# Mutating a minibinder against bacteriohemerythrin

Target, bacteriohemerythrin: MFEMKPEYFTGIEQIDNEHKRLFEIANNLCELMKNDFISDKYDNICTAIQELKDYTRYHFSDEEAYMQSVRHKNIFSQKIEHDAFLRKIEELEISDIDENQKAVIFDMLNFLNDWLVHHILEKDKLIAEDK

Starting binder, 67 residues: MSREEAIRFFKENLREMREEAEDPIEDIAEEIEEIRKHLREDPGDEFIRFLLEYIEEAYRELKREAA

Predicted structure:
Amino acid sequence: MFEMKPEYFTGIEQIDNEHKRLFEIANNLCELMKNDFISDKYDNICTAIQELKDYTRYHFSDEEAYMQSVRHKNIFSQKIEHDAFLRKIEELEISDIDENQKAVIFDMLNFLNDWLVHHILEKDKLIAEDK
Amino acid sequence: MSREEAIRFFKENLREMREEAEDPIEDIAEEIEEIRKHLREDPGDEFIRFLLEYIEEAYRELKREAA
């Protein structure tokens, strides 16, 4: 589902590495969701969701610090978009693995994929232009 | 992020824009339009609406100072 394509690279090595890691974490959650043969599936999914939340928060904080250091002109809207996205994924809580919870997680992953691709292509690549 | 943290972040960056940007009024106007796009896609986002109102007031103050 999540693939780091050549056109997604901003040219800022630290940000590009963080995007790769974020895609890797999200793909791991996708694979866990699809695998019906994992015996401790609930615990593994909860751990992957928490890693996704933690790394997303870290990545946005690091990206915002970089934007501030280069005085990126769209930093306010970027900060607001980052916070809105974080609020959406941080609301995700799993109490049990049932069909409703699986659907919620899958909807979040689809939303994340679309959001990340559009955000990188439309916003994050502009950060490199402020050098 | 809390409302207080968001306001603090905005104030710091607004101060830097006012001191160093070539056209801070234009820069903030562009930011306002991008935030409005987000709110049109999610009109019930009370946090973003709060921040938009705060940023719009700062924009009006900057315009009055330039007049």

The site centered on target Ile75, Phe76 and Ile80, a hydrophobic patch bordered by polar residues including Arg71, Lys73, Ser77, Lys79, Asp83 and Arg87. All three binder helices faced it. Structures and binding outcomes here were computed, not measured in any assay.

## Step 1: N13Q

Applied to the starting binder, N13Q was predicted to be neutral for binding. In helix 1, both Asn13 and the longer Gln13 rested against target Ile75 and Phe76, so the extra reach apparently added little. Asn13 stayed.

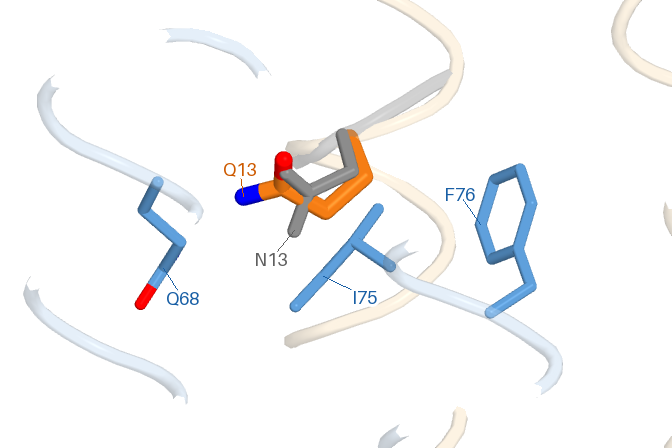
N13Q with target Gln68, Ile75 and Phe76; the old side chain is gray, the new one orange and target residues blue. These views use one predicted model apiece and draw its polar contacts as dashes; the text goes by what most predictions agree on, which may be fewer bonds.

## Step 2: D45L

For D45L, the computed verdict was unfavorable. Asp45, in a binder loop, had formed a salt bridge with target Arg87, which leucine cannot do. The variant could not be placed reliably on the target and was dropped.

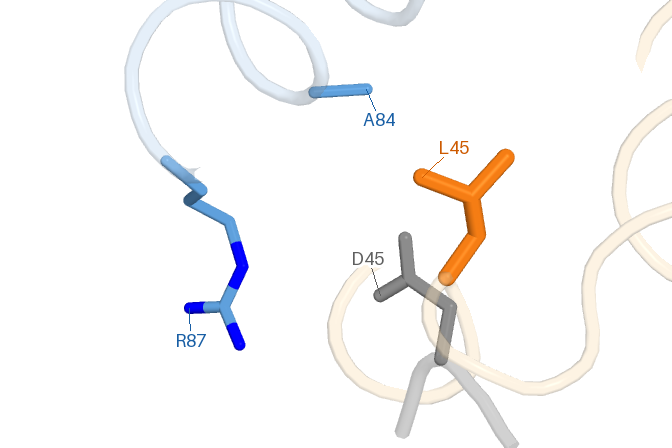
D45L with target Ala84 and Arg87.

## Step 3: E16Y

The E16Y variant was modelled as a far stronger binder and became the best design so far. Glu16 in helix 1 had only grazed target Gln68 and Arg71, whereas Tyr16 lay against Arg71. An aromatic ring offers arginine a broad surface, which may have outweighed the loss of binder Glu30's salt bridge to target Lys73.

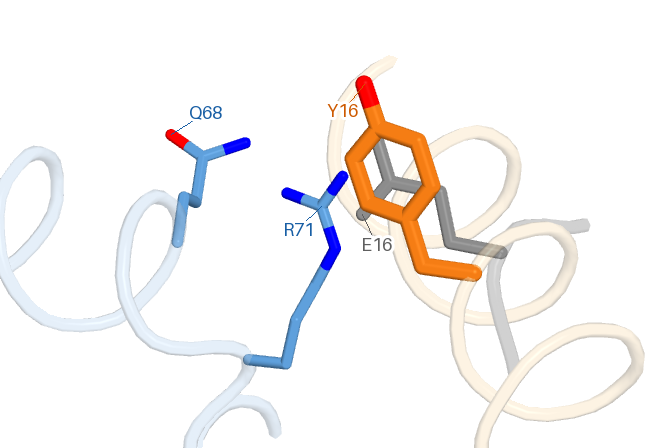
E16Y with target Gln68 and Arg71.

## Step 4: F10L and Y16D

With F10L and Y16D, binding was expected to be far poorer, and no dependable complex emerged. In helix 1, Phe10 had covered target Phe76 and Ile80, while Tyr16 met target Arg71. Losing either ring could have been responsible, and both were retained.

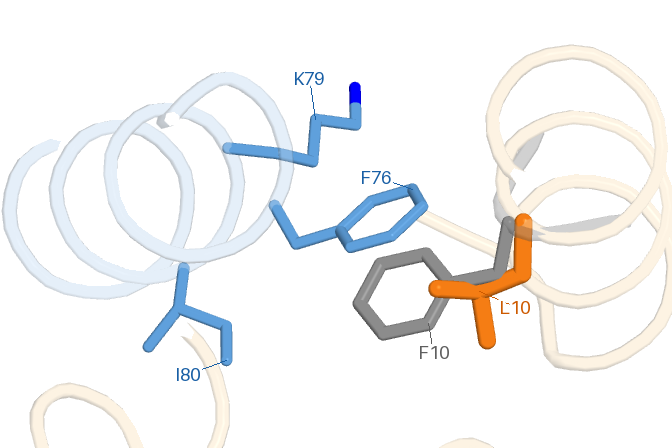
F10L with target Phe76, Lys79 and Ile80.

## Step 5: F10V and N13Q

Following F10V and N13Q, predicted binding fell far below that of the best design so far, and the binder's placement became uncertain. Since N13Q had been neutral earlier, the likelier cause was shrinking binder Phe10 beside target Phe76 and Ile80, though this pair could not establish that.

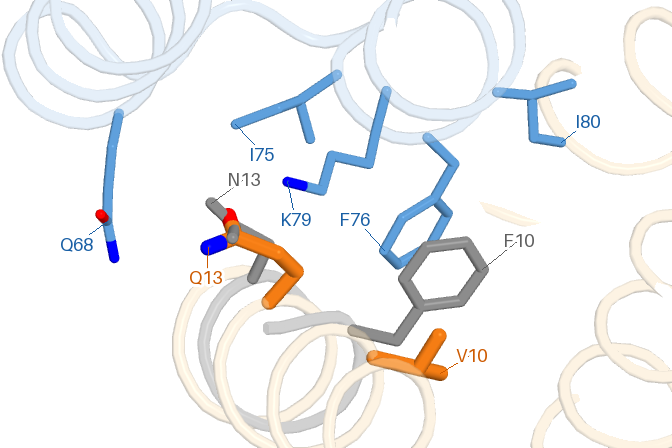
F10V and N13Q with target Gln68, Ile75, Phe76 and Ile80.

## Step 6: F10V

Adding F10V alone made modelled binding much weaker. Binder Val10 still touched target Phe76 but no longer reached Ile80, probably leaving a gap in the hydrophobic packing. Binder Met1 also lost its backbone hydrogen bond to target Asp83.

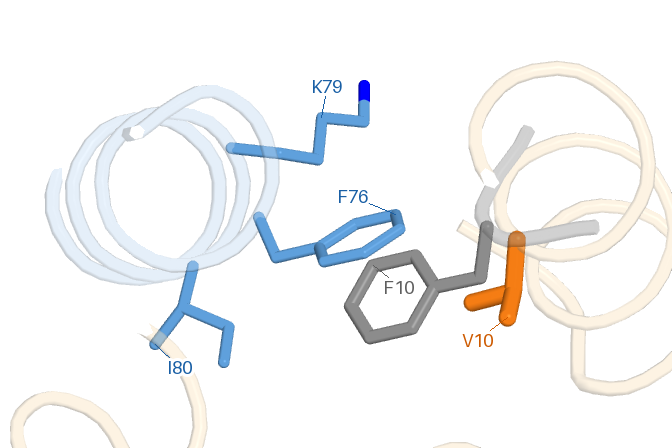
F10V with target Phe76, Lys79 and Ile80.

## Step 7: M1R and D27Y

Together, M1R and D27Y were predicted to be detrimental. At the binder's N-terminus, Arg1 formed salt bridges with target Glu64 and Asp83, but gave up Met1's backbone hydrogen bond and put positive charge near target Lys79. In helix 2, Tyr27 touched target Lys73 as Asp27 had, without the complementary charge. Either mutation could explain the decline.

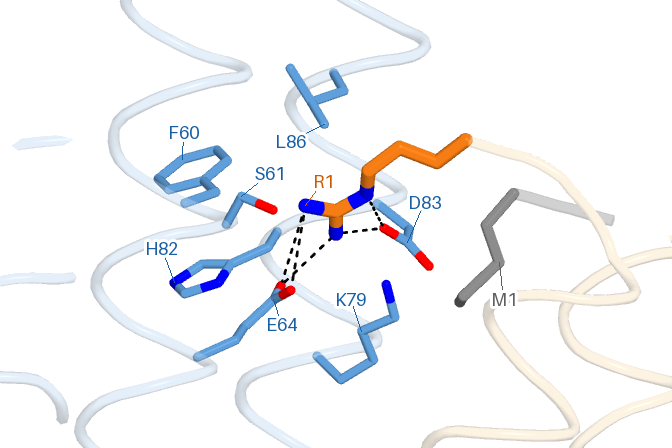
M1R with target Glu64, Lys79, Asp83 and Leu86.

## Step 8: D27Q and E34Q

The computed verdict on D27Q with E34Q was strongly unfavorable. Binder Gln27 stayed against target Lys73. Binder Gln34 met target Ser77, escaping the like charge of Glu81 but forfeiting the salt bridge to Lys123. Binder His38 also lost its hydrogen bond to target Glu81. Neutralizing helix 2 acids near lysines may have hurt, but their separate effects were unresolved.

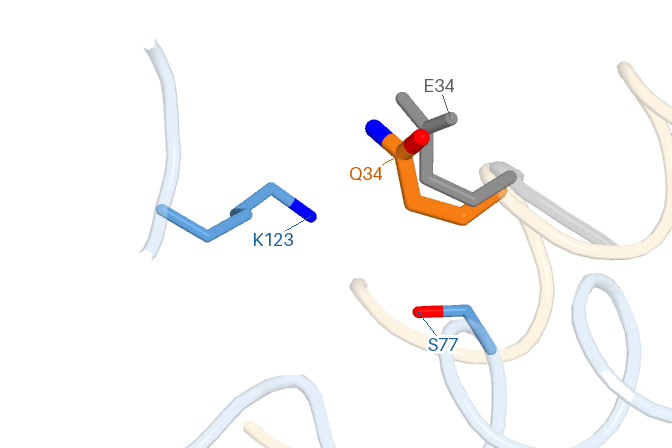
E34Q with target Ser77 and Lys123.

## Step 9: L51K

Built from the best design so far, the L51K variant was a far weaker binder in the prediction, with no reliable placement. Leu51 in helix 3 had rested on target Ile80, so lysine probably forced a charge into greasy surroundings.

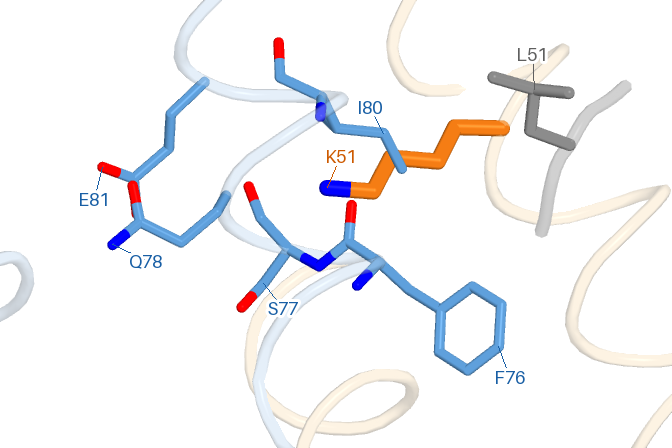
L51K overlaid on the earlier pose, with target Phe76, Ser77, Ile80 and Glu81.

## Step 10: F10S

With F10S, binding was expected to be much poorer. The small, polar Ser10 hardly reached target Phe76 and missed Ile80, and binder Met17 lost Phe76 too. Binder Phe9 picked up contact with that ring, apparently too little to compensate.

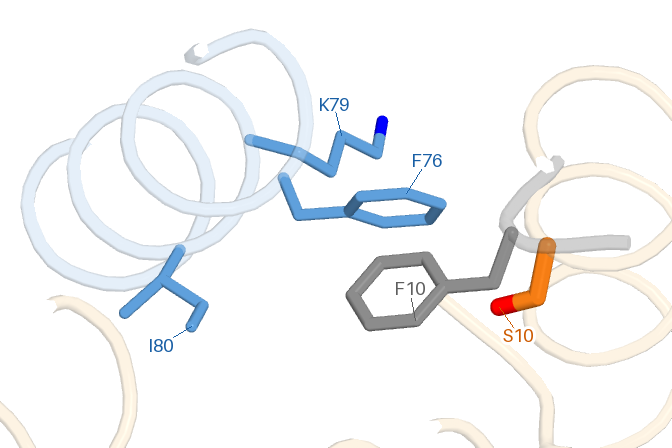
F10S with target Phe76, Lys79 and Ile80.

## Step 11: F10M and I48R

After F10M and I48R, the target was predicted to be bound far worse, and the geometry was unresolved. Binder Phe10 and Ile48, the latter in helix 3, had both contacted target Ile80. Removing the ring, burying an arginine or both may have disrupted that packing.

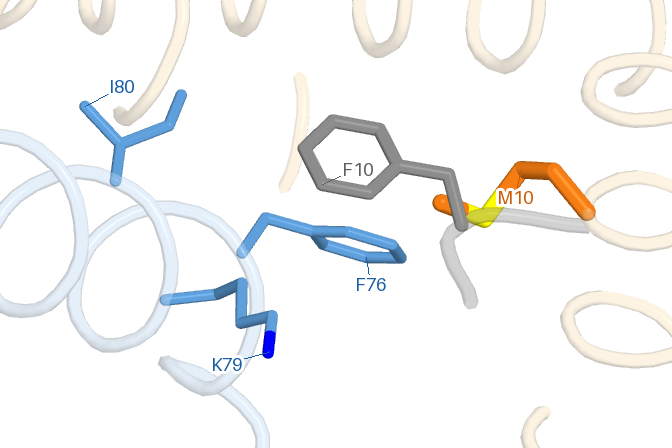
F10M overlaid on the earlier pose, with target Phe76, Lys79 and Ile80.

## Step 12: M17H and E31K

Adding M17H and E31K made computed binding far weaker and left no trustworthy complex. Met17 in helix 1 had leaned on target Phe76. Glu31 in helix 2 had hydrogen-bonded to target Asn74, Ser77 and the backbone of Phe76 and Ser77. Lysine cannot accept such bonds, although the more polar His17 may also have contributed.

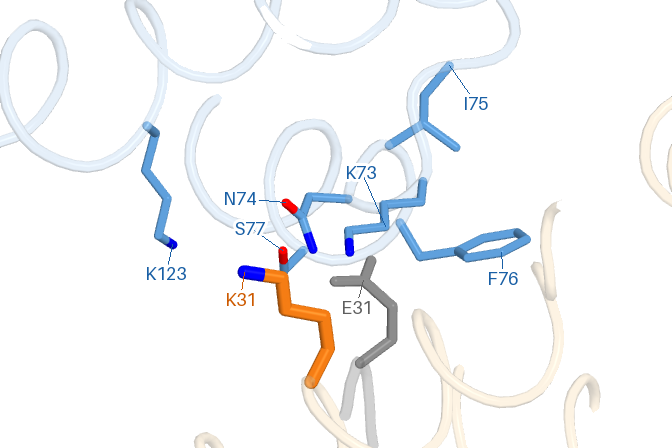
E31K overlaid on the earlier pose, with target Lys73, Asn74, Phe76 and Ser77.

## Step 13: E31L

On its own, E31L was predicted to be highly detrimental. Binder Leu31 still touched target Phe76 and Ser77, but the glutamate's hydrogen bonds were gone. This suggested that the position needed an acceptor for the target's backbone amides, which hydrophobic contact could not replace.

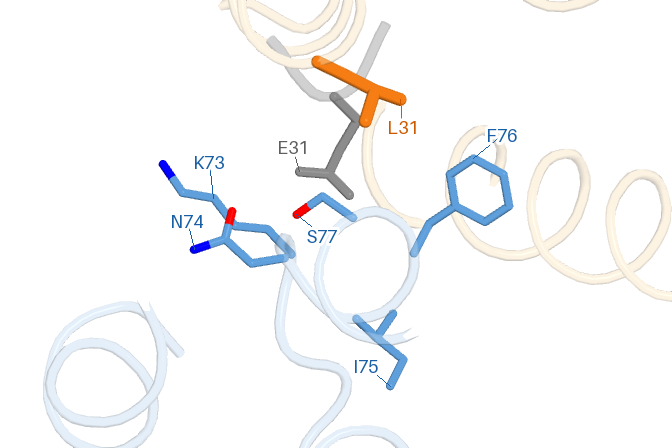
E31L with target Asn74, Ile75, Phe76 and Ser77.

## Step 14: F47H and I55L

For F47H with I55L, the modelled verdict was favorable, and both joined E16Y in the best design so far. In helix 3, Phe47 had simply lain against target Asp83, whereas His47 hydrogen-bonded to it and touched Arg87. Binder Leu55 kept Ile55's contact with target Phe76.

Elsewhere, binder Glu30 regained its salt bridge to target Lys73, while binder Met1 lost target Asp83 and binder Glu34 lost its bridge to target Lys123. A polar ring plausibly suited this charged edge, but neither mutation was tested alone.

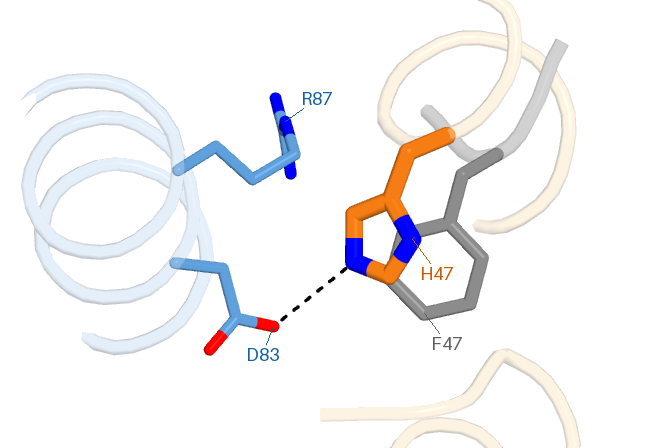
F47H with target Asp83 and Arg87.

## Step 15: E12H and I35Y

The variant carrying E12H and I35Y was computed to bind far more weakly, without a credible bound arrangement. Glu12 in helix 1 had only brushed target Gln68, while Ile35 in helix 2 sat against target Phe76, Ser77 and Ile80. Crowding by the bulky tyrosine seemed the likelier explanation, though it was not isolated.

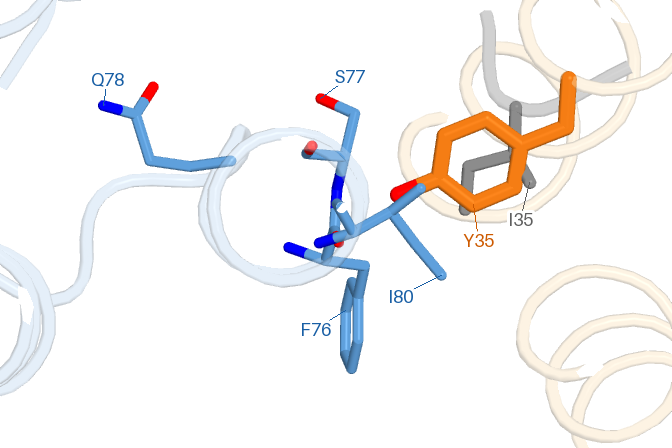
I35Y overlaid on the earlier pose, with target Phe76, Ser77 and Ile80.

## Step 16: F9H

With F9H, binding was expected to be far poorer. Phe9 in helix 1 had spanned target Glu64, Ile75 and Lys79, but His9 kept only Lys79. The smaller, more polar ring presumably left the hydrophobic Ile75 less well covered.

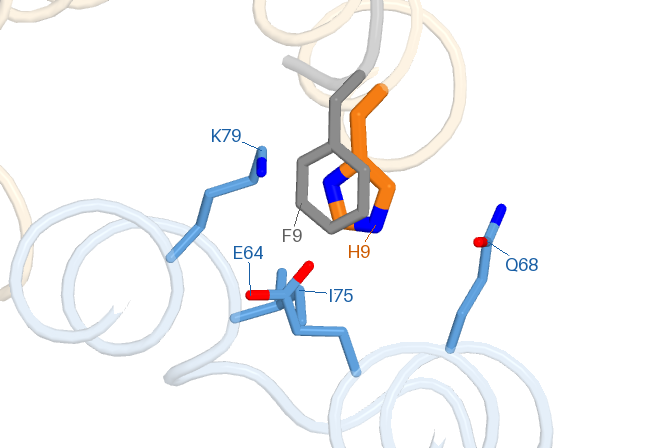
F9H with target Glu64, Gln68, Ile75 and Lys79.

## Step 17: L51F

Following L51F, predicted binding roughly matched the best design so far. Binder Phe51 contacted target Ile80 just as leucine had, while binder His47 lost its hydrogen bond to target Asp83. The larger hydrophobe seemed tolerated, but was not adopted at this step.

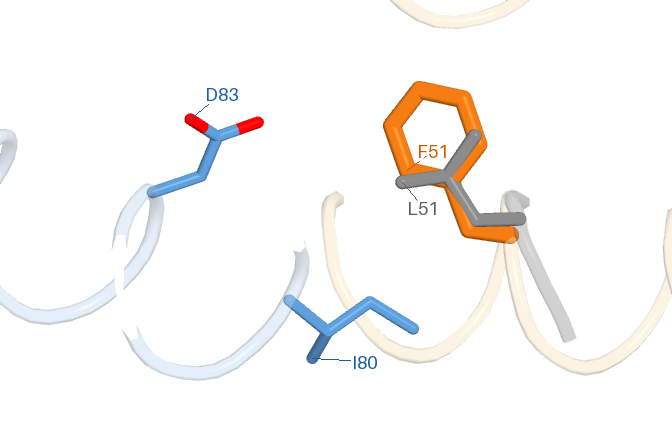
L51F with target Ile80 and Asp83.

## Step 18: F9W and F10V

Adding F9W and F10V made modelled binding much weaker. Binder Trp9 lay across target Ile75, Phe76 and Lys79, while Val10 kept target Phe76 but lost Lys79 and Ile80. Extra bulk at binder position 9 apparently did not replace what Phe10 had supplied.

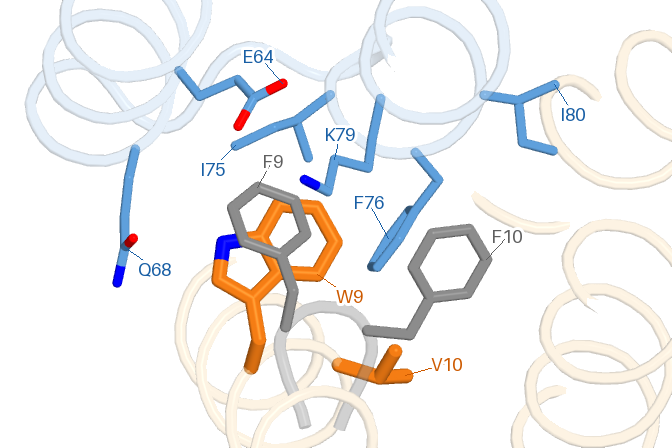
F9W and F10V with target Ile75, Phe76, Lys79 and Ile80.

## Step 19: F10V and L51F

Applied together, F10V and L51F were predicted to be beneficial, and both were kept. Binder Val10 again touched only target Phe76, but binder Phe51 now reached both Phe76 and Ile80. Binder Phe9 also gained target Phe76, and Met1 recovered its backbone hydrogen bond to target Asp83, although His47 lost its own bond there.

F10V alone had been very damaging in an earlier background, and L51F alone was neutral. A reasonable inference is that valine opened space which the ring at position 51 filled from another helix.

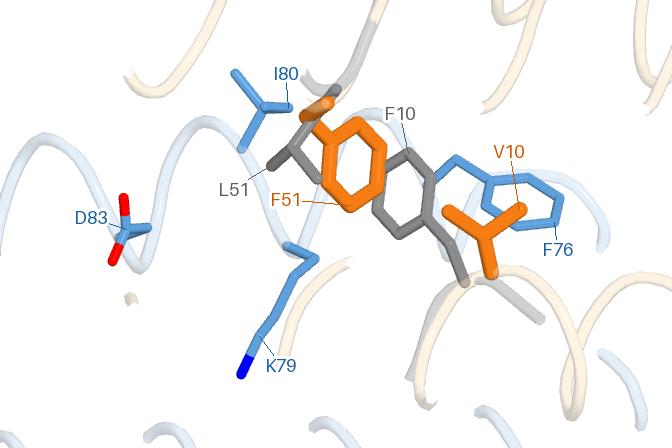
F10V and L51F with target Phe76, Lys79, Ile80 and Asp83.

## The resulting design

The best design overall carried F10V, E16Y, F47H, L51F and I55L. It was predicted to bind far better than the start, with a confidently modelled interface.

Final sequence: MSREEAIRFVKENLRYMREEAEDPIEDIAEEIEEIRKHLREDPGDEHIRFFLEYLEEAYRELKREAA

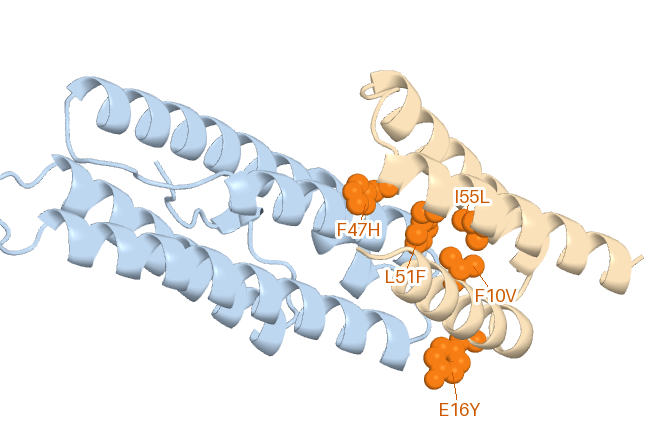
The final complex, with the target pale blue, the binder pale orange and side chains differing from the start as orange spheres.

## What this target wants from a binder

The predictions favored close hydrophobic packing around target Ile75, Phe76 and Ile80, supplied by binder positions 9, 10, 14, 17, 35, 48, 51 and 55. Phenylalanine suited position 9. Positions 10 and 51 behaved as a pair: Phe10 accepted leucine or phenylalanine at 51, while Val10 was favored only alongside Phe51.

Around that patch, they favored specific polar partners. Binder Glu31 accepted hydrogen bonds from the target backbone and Ser77, Tyr16 covered target Arg71, and Asp45 paired with target Arg87. Binder position 13 took either amide side chain. Support for binder His47 and the acids at 27 and 34 came only from paired mutations.

The predictions argued against shrinking binder position 10 without filling the space, putting histidine at 9 or lysine at 51, and replacing Glu31 or Asp45 with leucine. Arginine at 48 and tyrosine at 35 also looked risky, though neither was tested alone.